Designing an antibody Fv against a 2Fe-2S ferredoxin-type protein

An arginine stands out at this site, in a positively charged loop at the end of the target chain. The site also takes in a strand, a glycine-containing loop, the end of a helix and a hydrophobic patch of isoleucine and phenylalanine side chains. The target is a 2Fe-2S ferredoxin-type domain-containing protein from Alteromonadaceae.

Target sequence: MSQQEGRVIAGGIEVVVDGHHKSILEAYEQAGFTPEFHCREGVCGACRTTLVKGEVEYTQSPLANIPKGQILSCCSKPKGTIEVAELPPFKRKIA

Starting Fv: VH: QITLKESGPTLVKPTQTLTLTCTFSGFSLTTSGIGVSWIRQPPGKALEWLASINSADAKVYNPSLKSRLTVTKDTSKNQVVLTMTNMDPVDTATYYCAREDSTGLDYWGQGTLVTVSS VL: DIQMTQSPSSLSTSVGDRVTITCRASQDVESAVAWYQQKPGKAPKLLIYDASSLQSGVASRFSGSGSGTDFTFTISSLQPEDVATYFCQQLYSPFLTFGQGTKLEIK

A model of the two together, with the target as the first chain:
Amino acid sequence: MSQQEGRVIAGGIEVVVDGHHKSILEAYEQAGFTPEFHCREGVCGACRTTLVKGEVEYTQSPLANIPKGQILSCCSKPKGTIEVAELPPFKRKIA
Amino acid sequence: QITLKESGPTLVKPTQTLTLTCTFSGFSLTTSGIGVSWIRQPPGKALEWLASINSADAKVYNPSLKSRLTVTKDTSKNQVVLTMTNMDPVDTATYYCAREDSTGLDYWGQGTLVTVSS
Amino acid sequence: DIQMTQSPSSLSTSVGDRVTITCRASQDVESAVAWYQQKPGKAPKLLIYDASSLQSGVASRFSGSGSGTDFTFTISSLQPEDVATYFCQQLYSPFLTFGQGTKLEIK
């Protein structure tokens, strides 16, 4: 069974989400971004982001209210390639 | 010893696609926080960053060129590949690959001059 | 897109003189600025990172300072081998940008 890769794009940035990531948020962290979260489980809504194109699948049913056009990155994965309005801050300066 | 070297065609005709390979040694693109960037410099002009790819396969493209650029990696071969479509004479430049870490672009290849002419 | 504006664009001065090059960012980049030296026909070489930190193996006559939007690169006493073009670069954004360069020559 091959791993299915998904992608999240925002402007000129592309982040791969593959089978060993539990969520979009985890893929962001591995790629060097610093996503905002509180619970990681879809309860608090702190990981909300605007979905511009495409669809996600949720790894668990979110309890937080999700406004139309938004997704919870902490408990979702992309279906193929998706576009979001913005990525979390990127911290290149680590040391 | 960390080294990088650019390879690919030195002459490309307008509208053709340029494919450049960066082959590196002395580091692995599996190490967290390490990336490879592509930069070009037209003769006598400023440096222009094109694209970057890191160990986590995050890719970042210069927004003004993103529709023309693709960057990929092959970690088993220690290679990063840049593809740039629809080449034009204004794209004539020396193309560099460089290692990126938290300090900046700390090791550079020697560069390869790519001329776009009929 | 974060622009980096260098000044001056060229500079001619004497061996032993103090050289100052400035770089201004179009928005706050904290200390995420690097300086590069490029000699004719060669690739750039990283000299200064994080605005003021000296890269390993780089001569101590090179220094940098600044934070936010205004950055300064200094050669305390110019040597003949320092003839080169110098570039600043911001690394605050995922989208890297360079200054336009300062060509340094000896009178």

All structures and binding effects here are computed, not measured. Binder residues carry the label VH or VL, and unlabelled residues belong to the target. Numbering runs sequentially along each chain and follows no antibody scheme.

In the starting model, Arg92 forms a salt bridge with VH Glu100 and hydrogen bonds with the backbone of VL Leu91 and VL Ser93. CDR-H2 lies alongside the target strand, with VH Lys59 and VH Tyr61 pairing backbone to backbone with Glu14 and Gly12, respectively. VL Pro94 and VL Phe95 rest against Ile13. This design is the first baseline.

Round 1. In this model, serine in place of VH Tyr61 appears to leave the Fv worse at binding the target. The CDR-H2 tyrosine lies against Gly12 and shares a backbone hydrogen bond with it, whereas the serine variant cannot be placed reliably. Serine has the same backbone groups, so the missing ring is the likely cause, perhaps because it holds this segment in position. Tyrosine stays.

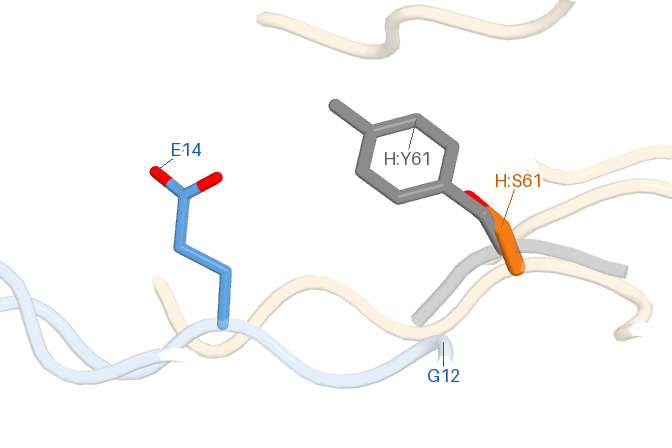
Serine (new, orange) in place of VH Tyr61 (old, gray), with target residues Gly12 and Glu14 in blue. The close-ups each come from a single predicted structure, whose polar contacts are dashed; some don't hold up in repeat predictions, and the text doesn't count them.

Round 2. Relative to the baseline, asparagine in place of VL Ser93 makes the predicted interaction much weaker. This CDR-L3 serine hydrogen bonds to Arg92 through its backbone, and the variant has no dependable binding geometry. Asparagine may disturb the loop in this design, but the contacts do not establish a cause. The mutation is dropped.

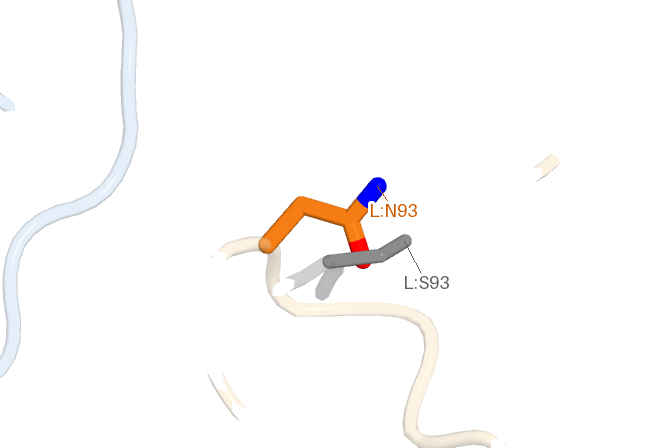
Asparagine in place of VL Ser93, with no target residue near enough to draw.

Round 3. The variant with valine in place of VL Phe95 is predicted to bind less tightly than the baseline. The CDR-L3 phenylalanine covers Gly12 and Ile13, and with valine the arrangement of the complex becomes uncertain. Glycine leaves the target backbone open to a flat ring, a fit that a short, branched side chain probably cannot reproduce. Phenylalanine is kept.

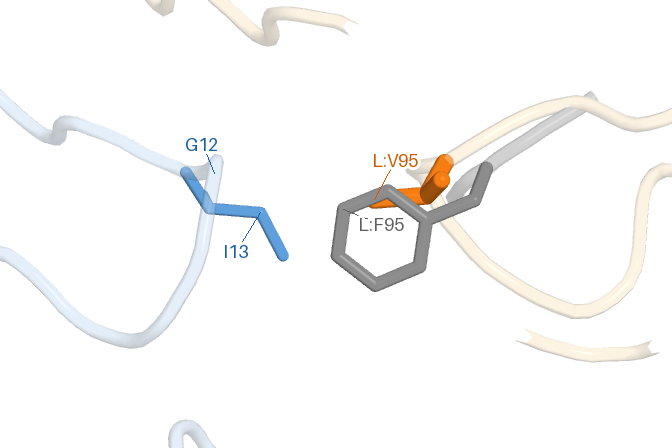
Valine in place of VL Phe95, beside target Gly12 and Ile13.

Round 4. With tryptophan in place of VH Val60, modelled binding is preserved. In CDR-H2, valine touches Ile13, while tryptophan extends to Phe33 and Phe90 as well, and VH Tyr61 picks up Glu14. The wider contact brings no clear gain, possibly because fitting a rigid, bulky ring costs as much as it returns. The baseline keeps valine.

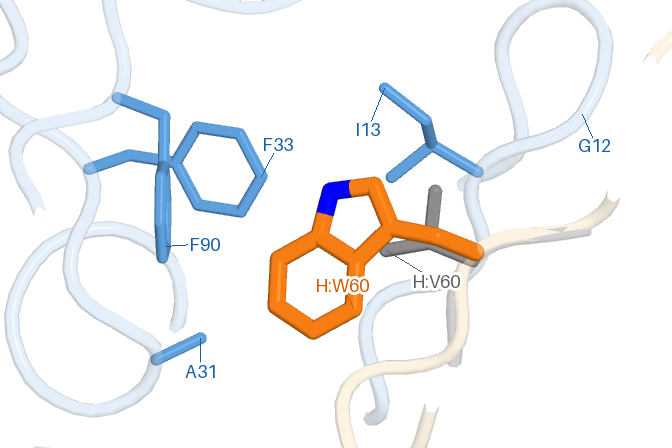
Tryptophan in place of VH Val60, with target Gly12, Ile13, Ala31, Phe33 and Phe90.

Round 5. Threonine in place of VL Ser31 has essentially no effect on predicted binding. Neither residue makes lasting contact with the target from this CDR-L1 position, so the added methyl group presumably has nothing to act on. Serine remains.

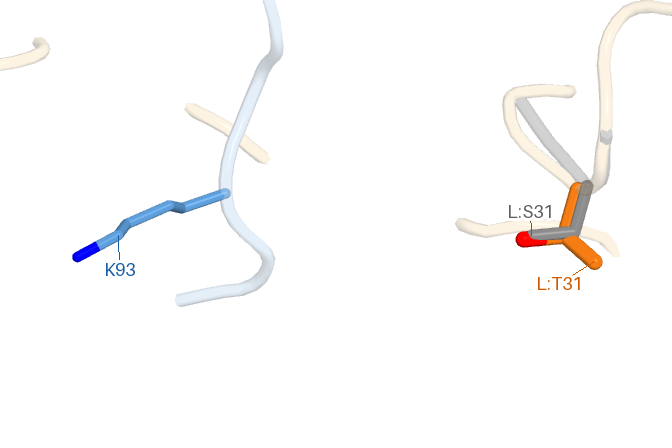
Threonine in place of VL Ser31, with target Lys93.

Round 6. In the model, methionine in place of VH Ala58 appears to make the Fv better at binding the target. The CDR-H2 alanine only grazes Glu14 and Ala31, but methionine settles against Ile13, Ala31, Phe33 and Phe90. Elsewhere, VH Lys66 in the framework gains contact with Gly12, and VH Asp57 comes near Glu5, another negative charge. A flexible, nonpolar chain plausibly fits the hydrophobic patch well enough to outweigh any repulsion. This variant becomes the baseline.

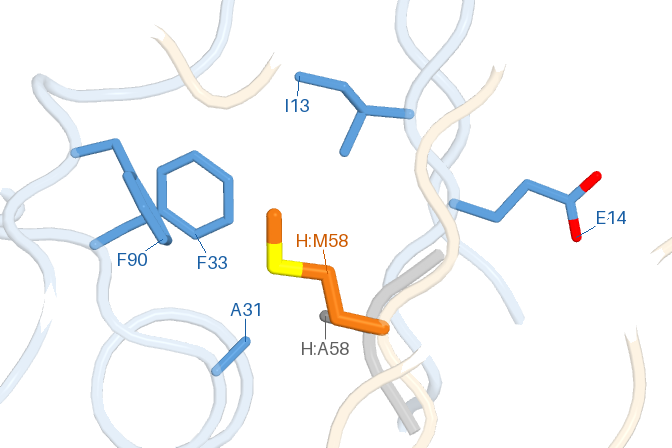
Methionine in place of VH Ala58, with target Ile13, Glu14, Ala31, Phe33 and Phe90.

Round 7. Against the new baseline, threonine in place of VH Ser102 makes the computed interaction neither stronger nor weaker. This CDR-H3 serine, which starts out against Arg92, now lies on Ile94. Threonine touches Lys93 and Ile94 and hydrogen bonds to the backbone of Lys93 and Ala95. Such bonds may merely replace bonds to water, which would explain the lack of benefit. The mutation is not carried forward.

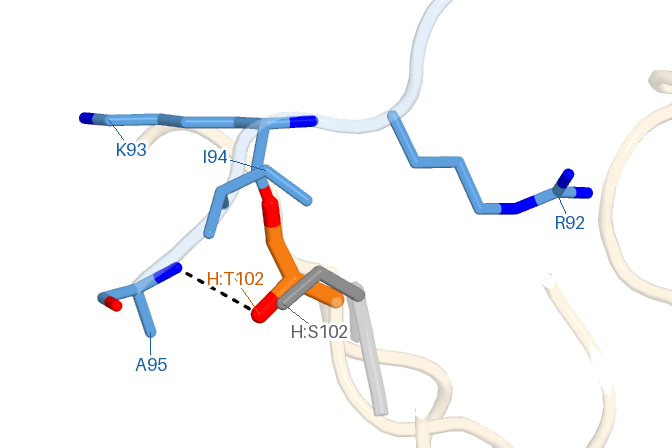
Threonine in place of VH Ser102, with target Arg92, Lys93, Ile94 and Ala95.

Round 8. The variant with phenylalanine in place of VH Tyr61 is expected to bind about as tightly as the baseline. The backbone hydrogen bond with Gly12 survives and phenylalanine meets Glu14, while VH Lys66 loses touch with Gly11. Together with round 1, this suggests that the ring matters and its hydroxyl is dispensable. The baseline is unchanged.

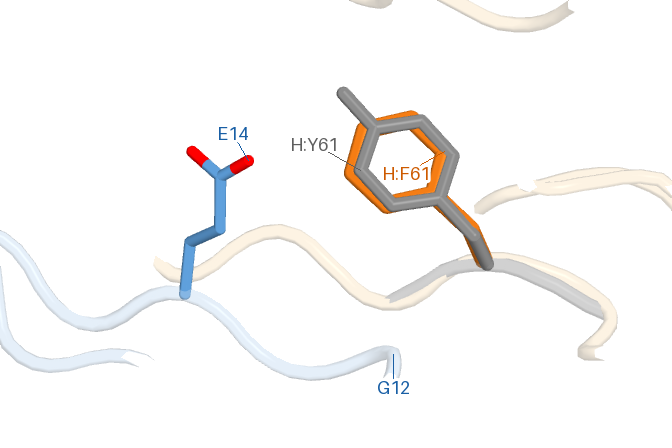
Phenylalanine in place of VH Tyr61, beside target Gly12 and Glu14.

Round 9. With asparagine in place of VL Ser93, now in the design carrying VH Met58, predicted binding is preserved. Asparagine keeps the serine's backbone hydrogen bond to Arg92, VL Pro94 gains Phe33, and VH Lys66 loses Gly11. The contrast with round 2 suggests that a better anchored interface tolerates this mutation, although the contacts cannot confirm it. Serine stays.

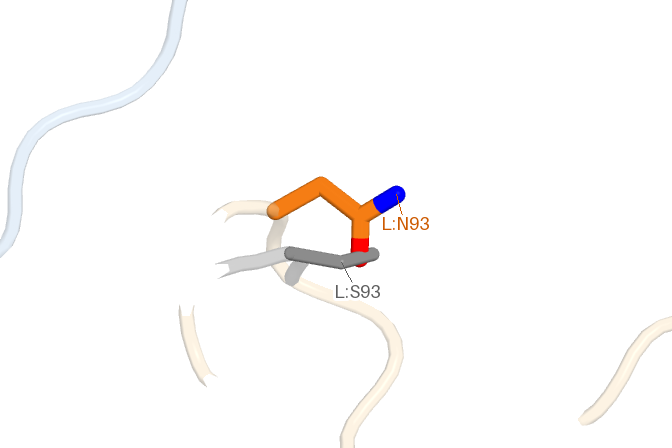
Asparagine in place of VL Ser93, with no target residue within drawing range.

Round 10. Aspartate in place of VL Pro94 greatly weakens predicted binding. The CDR-L3 proline sits against Ile13 and Phe90, and the aspartate variant finds no convincing placement on the target. A carboxylate is costly to bury among nonpolar groups, and removing proline may also loosen the loop that holds Arg92. Proline is retained.

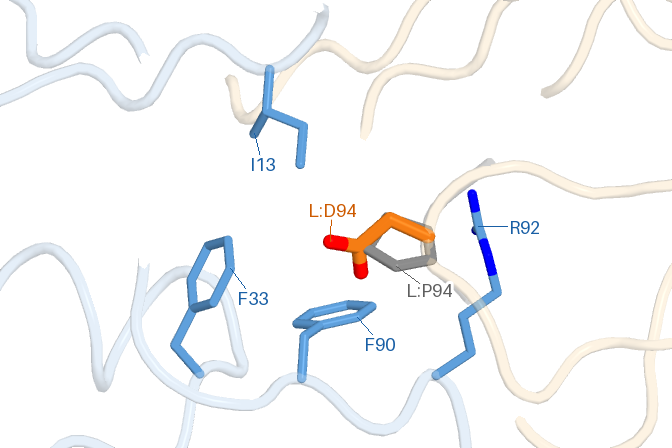
Aspartate in place of VL Pro94, with target Ile13, Phe33, Phe90 and Arg92.

Round 11. As modelled, serine in place of VH Glu100 appears to leave the Fv far worse at binding the target. Glutamate reaches from CDR-H3 to form the salt bridge with Arg92, while the short, neutral serine makes no sustained target contact. Losing the arginine's charge partner is the most likely explanation. Glutamate stays.

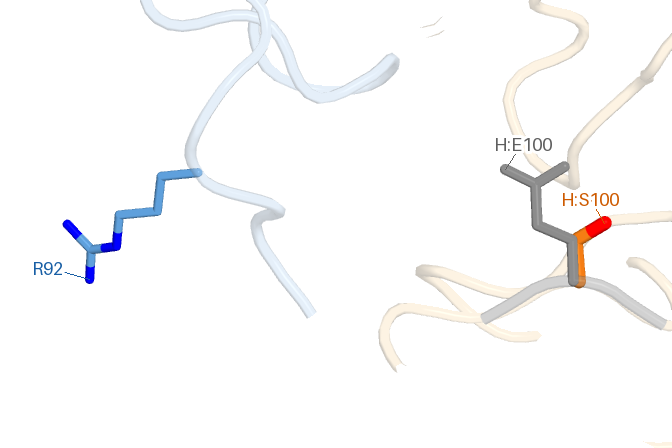
Serine in place of VH Glu100, with target Arg92.

Round 12. Relative to the baseline, glycine in place of VH Ser102 makes the predicted interaction stronger. Serine rests on Ile94, whereas glycine only brushes Arg92, Lys93 and Ile94. The gains fall to its neighbours: VH Asp101 pairs backbone to backbone with Ala95, and VH Thr103 takes over the contact with Ile94. Meanwhile, VH Val60 comes away from Ile13 and VL Leu91 no longer leans on Arg92. Glycine's small size and flexibility probably let CDR-H3 lie more favorably along the target's tail. The mutation joins VH Met58 in the baseline.

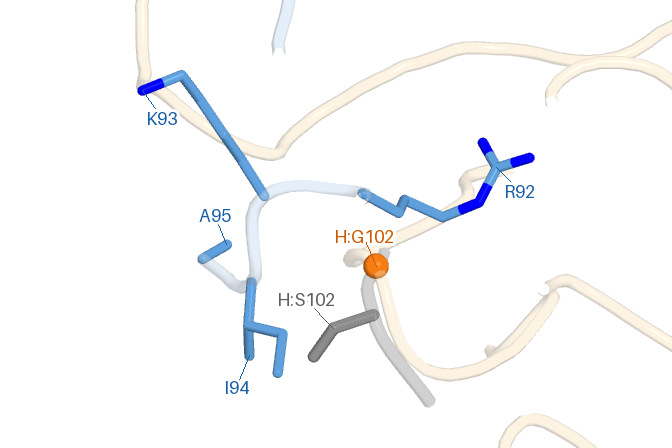
Glycine in place of VH Ser102, with target Arg92, Lys93, Ile94 and Ala95.

Round 13. The complex with isoleucine in place of VH Thr103 is computed to be about as tight as the baseline complex. Both side chains meet Ile94 from CDR-H3. Both also branch next to the backbone, so threonine may already supply the shape this contact needs. Threonine is kept.

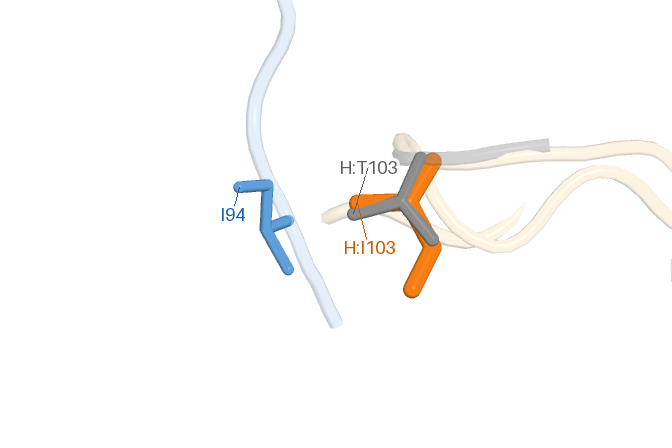
Isoleucine in place of VH Thr103, beside target Ile94.

Round 14. With leucine in place of VH Ala56, predicted binding is enhanced. This CDR-H2 position touches Gln30 and Ala31 in the target helix both before and after, while VH Met58 gives up its contact with Ala31. No new partner explains the gain, but the larger nonpolar side chain may cover the same surface more fully. Leucine enters the baseline.

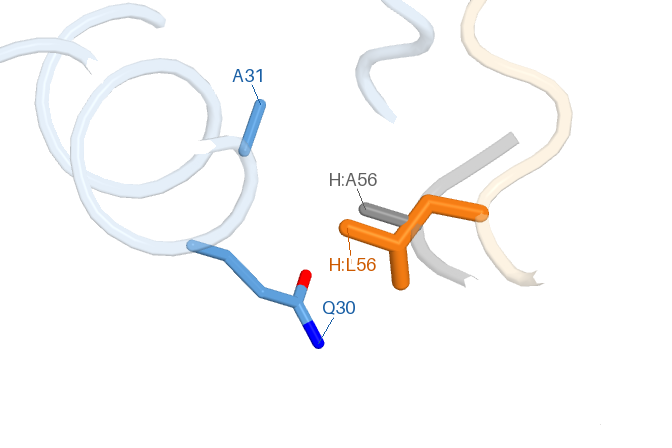
Leucine in place of VH Ala56, with target Gln30 and Ala31.

Round 15. Methionine in place of VH Gly102 weakens modelled binding. Where glycine hardly meets the target, methionine lies against Lys93, Ile94 and Ala95, and VL Leu91 again leans on Arg92. However, VH Asp101 loses its backbone hydrogen bond with Ala95, VH Thr103 leaves Ile94, and VH Ile34 in CDR-H1 leaves Ala95. The long side chain seems to make its own contacts at the expense of more useful ones nearby. Glycine stays.

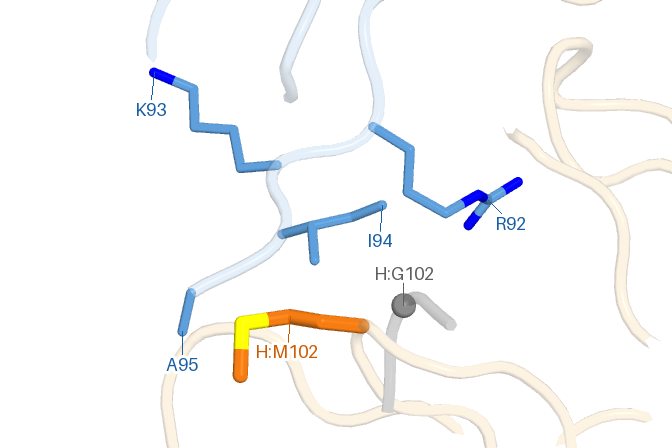
Methionine in place of VH Gly102, with target Arg92, Lys93, Ile94 and Ala95.

The best design overall has leucine in place of VH Ala56, methionine in place of VH Ala58 and glycine in place of VH Ser102, with VL unchanged. It is predicted to bind far better than the starting Fv, and its interface is modelled with confidence.

Final Fv: VH: QITLKESGPTLVKPTQTLTLTCTFSGFSLTTSGIGVSWIRQPPGKALEWLASINSLDMKVYNPSLKSRLTVTKDTSKNQVVLTMTNMDPVDTATYYCAREDGTGLDYWGQGTLVTVSS VL: DIQMTQSPSSLSTSVGDRVTITCRASQDVESAVAWYQQKPGKAPKLLIYDASSLQSGVASRFSGSGSGTDFTFTISSLQPEDVATYFCQQLYSPFLTFGQGTKLEIK

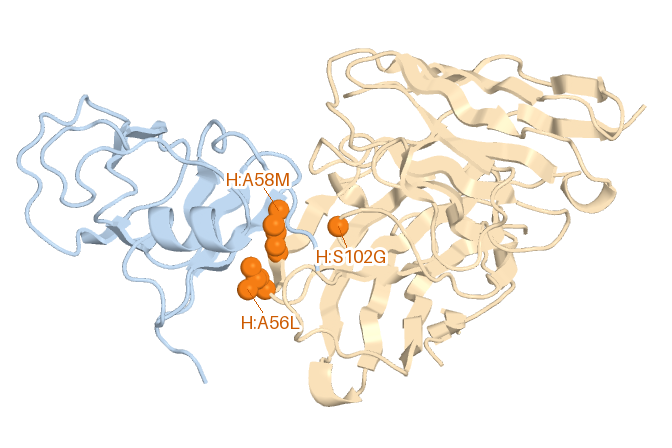
The whole final complex, with the target in pale blue, the Fv in pale orange and the side chains that differ from the start as orange spheres.

At the target's tail, the predictions favor an acidic partner for Arg92, supplied by VH Glu100 and accompanied by backbone hydrogen bonds from VL Leu91 and VL Ser93. They prefer glycine at VH position 102 to serine, threonine or methionine, apparently because it lets VH Asp101 pair with Ala95 and VH Thr103 reach Ile94. Isoleucine serves as well as threonine in that last role.

Around Ile13, Phe33 and Phe90, they favor well-fitted nonpolar side chains: flexible VH Met58 on the phenylalanines, VL Pro94 on Ile13 and Phe90, and aromatic VL Phe95 over Gly12 and Ile13. At the helix, VH Leu56 is preferred to alanine. Along the strand, the favored design keeps the backbone pairing of VH Lys59 and VH Tyr61, with either tyrosine or phenylalanine acceptable at the latter position. VH Asp57 also forms a salt bridge with Arg7 in the final model, though no round tests its worth.

The predictions argue against removing the charge of VH Glu100, putting aspartate in place of VL Pro94, trading the rings of VH Tyr61 or VL Phe95 for small side chains, and crowding VH position 102. Serine is the safer choice at VL position 93, where the effect of asparagine varies with the surrounding design. Extra contacts alone do not ensure stronger predicted binding, so each side chain is best judged together with what its neighbours gain or lose.